Q: The target is a CdiI immunity protein domain-containing protein: MGFEGAVWRLMRQEELLGEIVIDEADFPWLNGRFVPTPTFSEVKPWFDASLALMEAEEYEQFDHAYERIADTLSLVAPSGPVAEFLLHISDDRAWFRWSDEPFGDG
The starting binder is a nanobody, numbered sequentially along its chain: QLQLVESGGGLVQAGGSMRLSCAASRNLRVDVWGWHRQAPGKQRELVAKIYNGLTYYADSVKGRFTISRDNTKNTVYLQMNSLKVEDTAVYYCAAQLLGTPKDYWGQGTQVTVSS

The two are predicted to dock like this:
């Protein structure tokens, strides 16, 4: 899938919130260095909250907290936006998996 | 906590087939299932993964092995065809839960392919 060095972009509509420079792949996950723009501070609490809920294994609360990220933000591969994504950001690291089609019904 | 239970291993002749199964001990949502194997004296290696209908296979097993899952049973399978002696290994089930890249591992099941 993605190559090392590929740059993925986290967007709010047309506004860049940060870049992810890929340095590791472990299907289906990509890992990379997260380089935020100043505007990222407006959404950082969303990522902090969703990650904390995931780490606490509060999966229903995580699903609700993550909807804001999923509904508001876009993840853009070098080839274009993806249909759905699950992205965690902590400090200067990002790790994510994605789908070119909407996630299936669980 | 989460416990993975493999079954289906055993002894098989080269050229034969075998199906491994792995089930999670409780009803948690598994996002990524995987199979790994470790042959005597070698490091554990990835065999196959399945995620959201997409699959990945190691080159050494492509065309011979098929990973699949049953969402209603929280179970993953590995169908192994055209088995070779070099497929002899302990096979481990791996699972990643929703939102985390953390692997949970089963205890392993021995597959022995005799010539």
């Amino acid at each position: 899938m993605g190559f090392e060095g590929a740059v993925w972009r986290l967007m709010r509509q047309e506004e860049l919130l940060g870049e992810i420079v890929i340095d590791e792949a472990d299907f289906p996950w990509l890992n990379g260095r997260f380089v935020p723009t100043p505007t990222f501070s407006e959404v950082k609490p969303w990522f902090d909250a969703s990650l904390a809920l995931m780490e606490a294994e509060e999966y229903e609360q995580f699903d609700h907290a993550y909807e804001r990220i999923a509904d508001t933000l876009s993840l853009v591969a070098p080839s274009g936006p993806v249909a759905e994504f699950l992205l965690h950001i902590s400090d200067d690291r990002a790790w994510f998996r994605w789908s070119d089609e909407p996630f299936g019904d669980g | 906590q989460l416990q993975l239970v493999e079954s289906g291993g055993g002894l098989v002749q080269a050229g034969g087939s075998m199906r491994l199964s792995c089930a999670a001990s409780r009803n948690l949502r598994v996002d990524v299932w995987g199979w790994h194997r470790q042959a005597p004296g070698k490091q554990r290696e990835l065999v196959a993964k399945i995620y959201n209908g997409l699959t990945y296979y190691a080159d050494s097993v492509k065309g011979r092995f098929t990973i699949s899952r049953d969402n209603t049973k929280n179970t993953v399978y590995l169908q192994m065809n055209s088995l070779k002696v070099e497929d002899t290994a302990v096979y481990y089930c791996a699972a990643q839960l929703l939102g985390t890249p953390k692997d949970y591992w089963g205890q392993g099941t021995q597959v022995t392919v005799s010539s």
Where do they meet?

A: At a target surface combining aromatic residues, such as F27, W29, Y59 and W95, with charged ones, such as D26 and R97. All structures and binding effects here are computed predictions, not measurements. Each round mutates the best design so far, called the reference.

Q: The backbone of binder G99, in CDR3, hydrogen-bonds to target H88. Is G99L a gain-of-affinity mutation?

A: No, predicted affinity drops sharply. No reliable bound pose emerges, perhaps because leucine crowds the site or restricts a backbone shape that glycine allows.

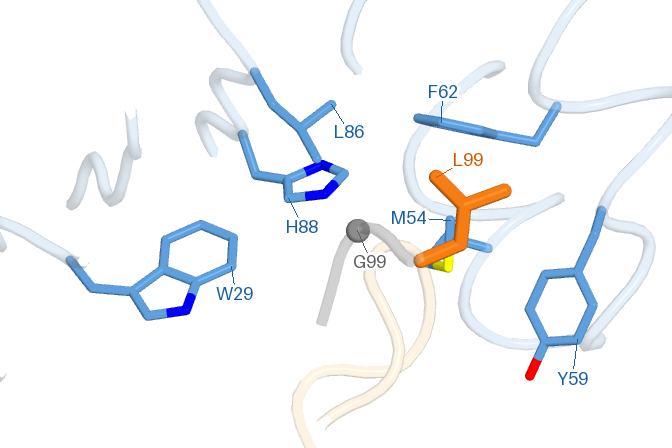
G99L overlaid on the earlier pose near target Y59 and H88, with the old side chain gray, the new one orange and target residues blue. These views use one predicted model apiece and draw its polar contacts as dashes; the discussion ignores those that don't recur across predictions.

Q: Binder V32, in CDR1, rests against target P28. Would V32G/G99L bind less well than the reference?

A: Yes, far less well in the prediction. The binder's placement is again uncertain, so trimming position 32 does not rescue the leucine.

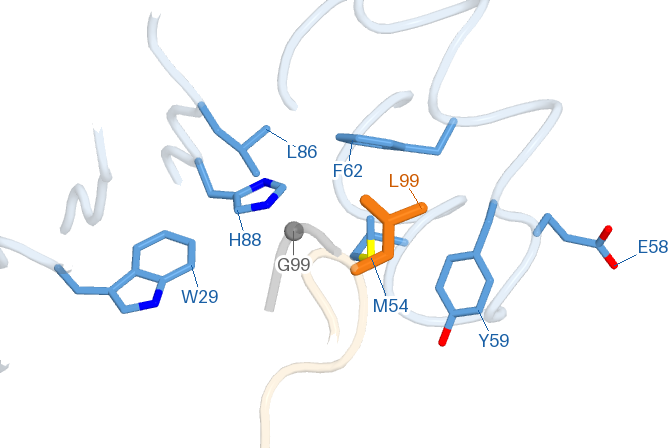
G99L overlaid on the earlier pose, near target W29, L86 and H88.

Q: In CDR3, Q96 hydrogen-bonds to target W29, and P101 lies against target W29 and W95. Should I expect Q96M/P101L to boost binding?

A: No, expect a steep decline. The complex is poorly defined. Losing either glutamine's polar group or proline's rigidity could be responsible.

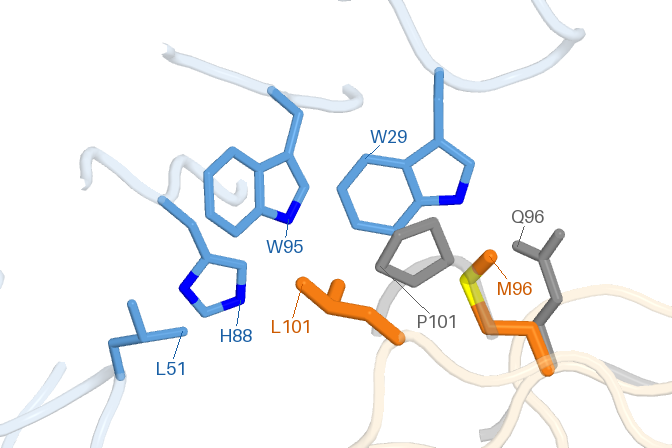
Q96M/P101L overlaid on the earlier pose, near target W29 and W95.

Q: N52 in CDR2 hydrogen-bonds to target S99, while L98 in CDR3 touches target L86. With N52R/L98Y, is binding tightened or loosened?

A: Greatly tightened, by the look of the prediction, and this becomes the reference. Binder R52 hydrogen-bonds to the backbone of target P102, binder Y98 contacts target F62 and L86, and both reach target F103. The added aromatic contact may outweigh a lost hydrogen bond between binder Y51 and target R97, though neither mutation can be credited alone.

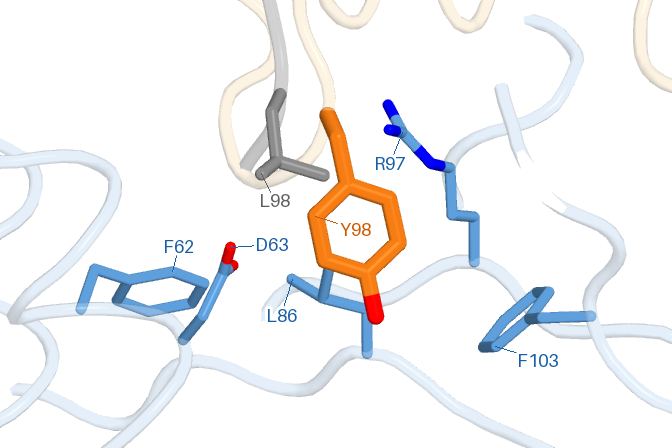
L98Y among target F62, L86 and F103.

Q: In CDR1, R26 has no lasting target contact, and D31 forms a salt bridge with target R97. Could R26Y/D31K weaken the interaction?

A: Yes, it is predicted to weaken it severely. There is no dependable pose, but lysine facing target R97 would plausibly turn attraction into repulsion.

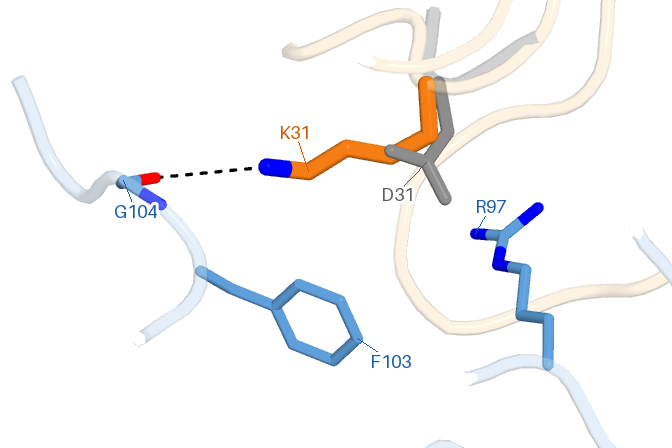
D31K near target R97 and F103.

Q: V30 in CDR1 has no consistent partner, and binder R52 contacts target P102 and F103. Should I prioritize V30Q/R52I when choosing binders to make?

A: No, deprioritize it; predicted binding falls a long way. Both new side chains touch target F103, and the backbone of binder Q30 bonds to target R97. However, the bond to target P102 disappears, as does the salt bridge from binder R29 to target D63. The new contacts may not repay such polar losses.

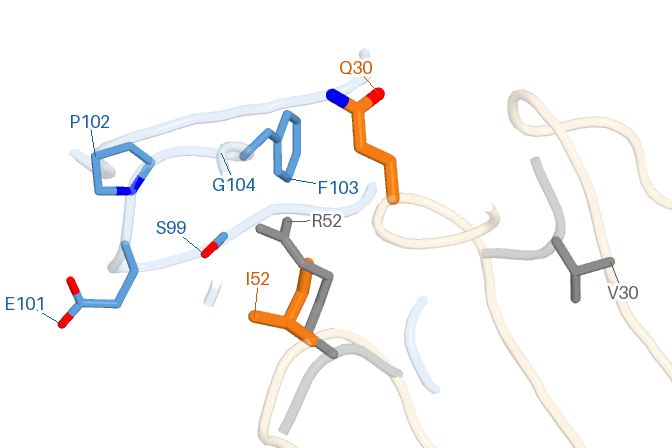
V30Q/R52I near target P102 and F103.

Q: Binder D31 pairs with target R97, and T55 in CDR2 only grazes target F27. Does D31S/T55Y gain affinity?

A: No, predicted affinity is about unchanged, so the reference stays. Binder S31 hydrogen-bonds to target R97, possibly standing in for the salt bridge, while binder Y55 remains at the fringe.

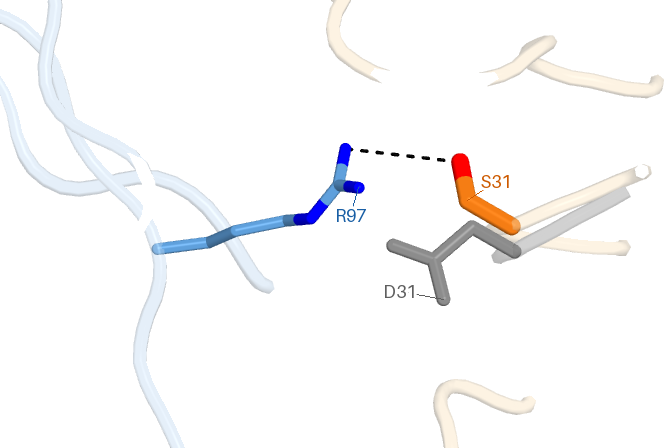
D31S beside target R97.

Q: R29 in CDR1 pairs with target D63, and binder G99 bonds to target H88. Would R29K/G99Y bind less well than the reference?

A: Yes, less well, as modelled. Binder Y99 keeps the backbone bond and adds contacts with target Y59, F62 and D63, so a large residue can fit here. But binder K29 loses the salt bridge and binder Q96 loses its bond to target W29, which may cost more than tyrosine adds.

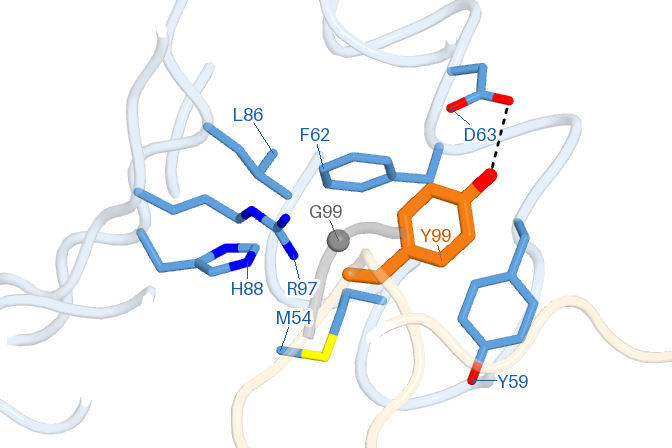
G99Y among target Y59, F62, D63 and H88.

Q: Should I expect a boost from V32Y, where the binder's valine meets target P28?

A: No, expect a large decline. The binder finds no convincing placement, which suggests too little room for an aromatic ring there.

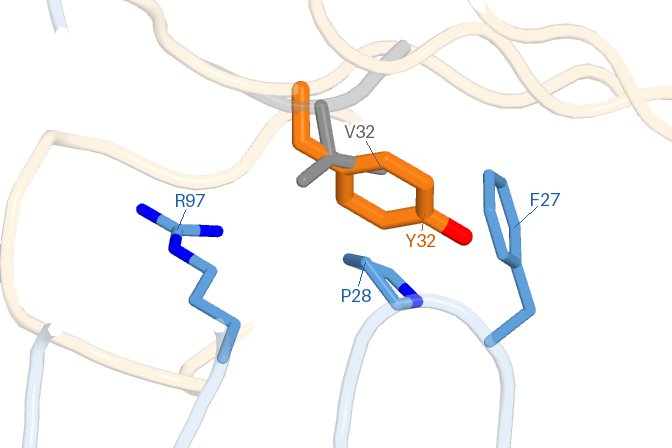
V32Y near target F27, P28 and R97.

Q: Y56 in CDR2 leans on target F27, and K102 in CDR3 forms a salt bridge with target E57. Does Y56E/K102R tighten or loosen binding?

A: Seemingly neither, in the prediction, and the pair is not kept. Binder E56 still touches target F27 and binder R102 preserves the salt bridge, which probably explains the tolerance.

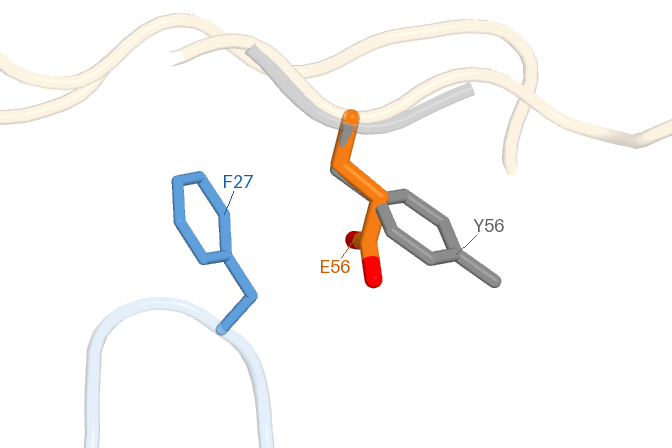
Y56E beside target F27.

Q: Y51 in CDR2 contacts target F27, P28 and R97 and hydrogen-bonds to the backbone of target W98. Binder Y98 touches target F62, L86 and F103. Could Y51F/Y98K weaken the interaction?

A: Unlikely; it is predicted to strengthen it, and this becomes the reference. Binder F51 keeps the ring contacts without the hydrogen bond, and binder K98 still lies along target L86 and F103. These contacts don't explain the gain, although lysine may suit the nearby acidic target D63.

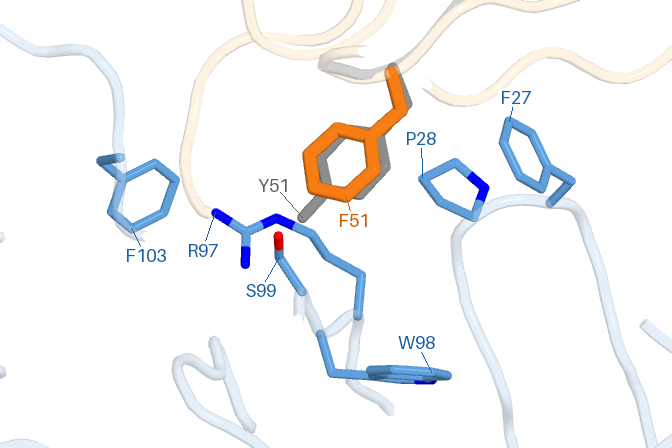
Y51F among target F27, P28, R97 and W98.

Q: Binder R52 now forms a salt bridge with target E84 and bonds to target S99, close to the like charge of target R97. T100 in CDR3 touches target M54. Should I prioritize R52F/T100A?

A: No, computed binding falls heavily. Binder F52 meets target F103 and binder A100 still touches target M54. Losing arginine's polar contacts is the likelier cause, though it isn't isolated.

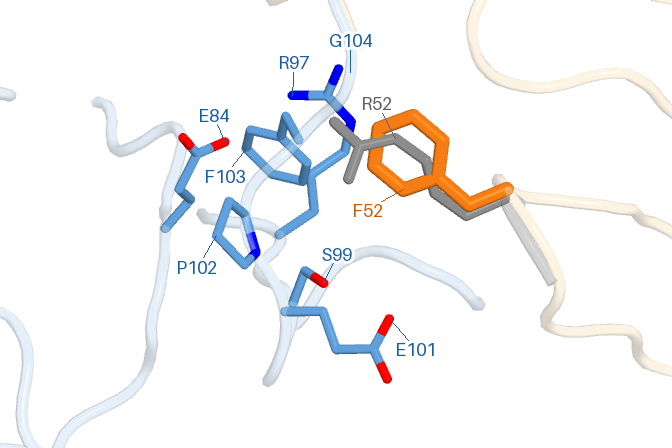
R52F near target E84, S99 and F103.

Q: Binder D31 has its salt bridge to target R97. Is D31E a gain-of-affinity mutation?

A: Yes, predicted affinity improves, making this the reference. Glutamate keeps the bridge and also lies against target R97. Its extra methylene probably lets the same charge make fuller contact.

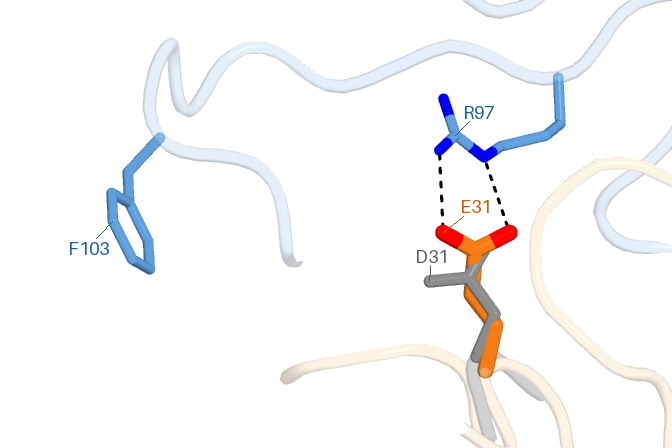
D31E near target R97 and F103.

Q: Binder F51 sits against target F27, P28 and R97. Would F51W bind less well than the reference?

A: Yes, much less well, as computed. Tryptophan keeps those partners and adds target F103, but packing is lost between binder E31 and target R97, and between binder K98 and target L86. The larger ring may displace its neighbours.

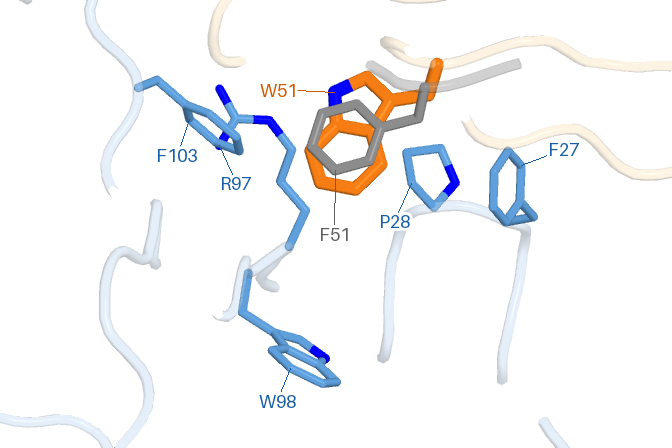
F51W among target F27, P28, R97 and F103.

Q: With binder F51 on that same patch and binder P101 against target W29 and W95, should I expect F51Y/P101L to boost binding?

A: No, expect a major decline. Binder Y51 regains its bond to the backbone of target W98, and binder L101 touches the same tryptophans as proline, but binder K98 loses a salt bridge with target D63. Proline may help shape CDR3, though the restored hydroxyl could also contribute.

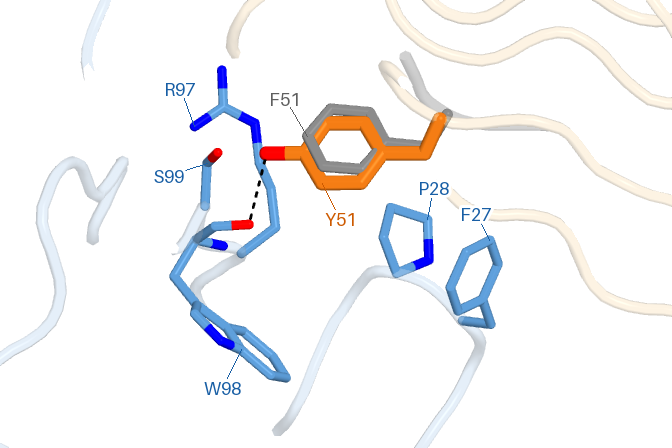
F51Y near target F27, R97 and W98.

Q: Binder Q96 hydrogen-bonds to target W29. With Q96I, is binding tightened or loosened?

A: Greatly loosened, going by the prediction, with no trustworthy pose. Isoleucine's side chain cannot make that bond, and its branching may also fit poorly.

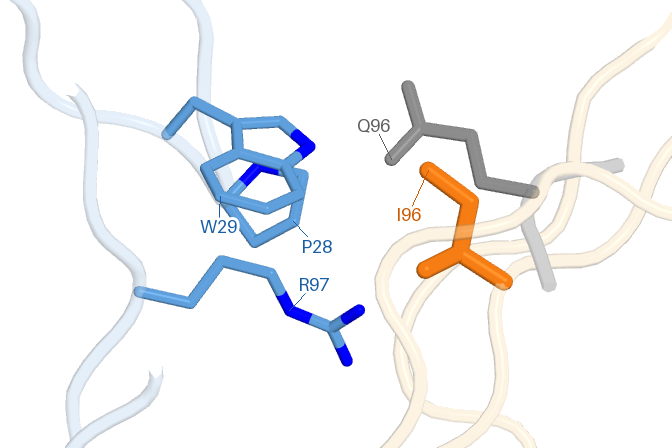
Q96I near target P28 and W29.

Q: Binder T100 rests on target M54. Could T100N weaken the interaction?

A: Unlikely; predicted binding stays similar, and the reference is retained. Asparagine keeps that contact and adds a hydrogen bond to target Y59, which may merely replace one to water.

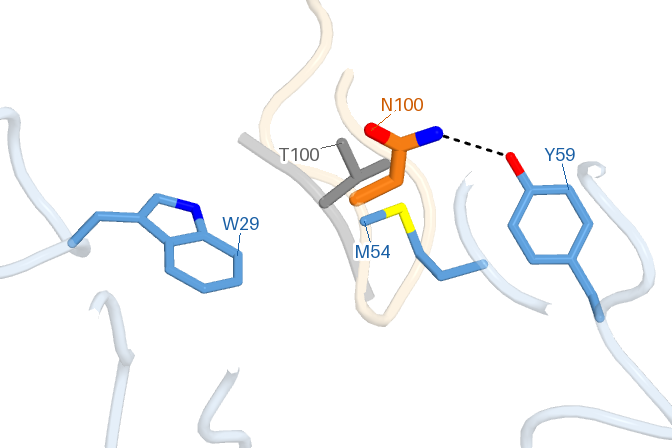
T100N near target M54 and Y59.

Q: Which design comes out best overall?

A: The one carrying D31E/Y51F/N52R/L98K, which has a confidently modelled interface and is predicted to bind far better than the start: QLQLVESGGGLVQAGGSMRLSCAASRNLRVEVWGWHRQAPGKQRELVAKIFRGLTYYADSVKGRFTISRDNTKNTVYLQMNSLKVEDTAVYYCAAQLKGTPKDYWGQGTQVTVSS

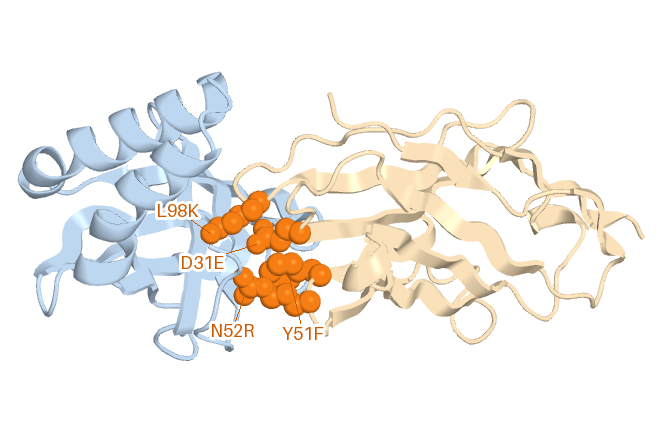
The whole final complex, with the target pale blue, the binder pale orange and side chains that differ from the start as orange spheres.

Q: What does this target want from a binder?

A: The predictions favor matched charges around snug packing. On the binder, that means glutamate at 31 for target R97, arginine at 52 for target E84 and S99, and R29 and K98 for target D63. Phenylalanine at 51 and valine at 32 cover the target's F27/P28 loop, while binder K49, never varied, pairs with target D26. In CDR3, they favor keeping Q96 for target W29, G99 for target H88 and P101 for target W29 and W95. The preferences at 29, 52, 98 and 101 rest on paired mutations, so they are less certain.

Binder positions 55, 56, 100 and 102 appear more tolerant. The predictions argue against extra bulk at 32 or 51, leucine at 99 or 101, a positive charge at 31, and hydrophobic replacements for the polar side chains at 52 and 96.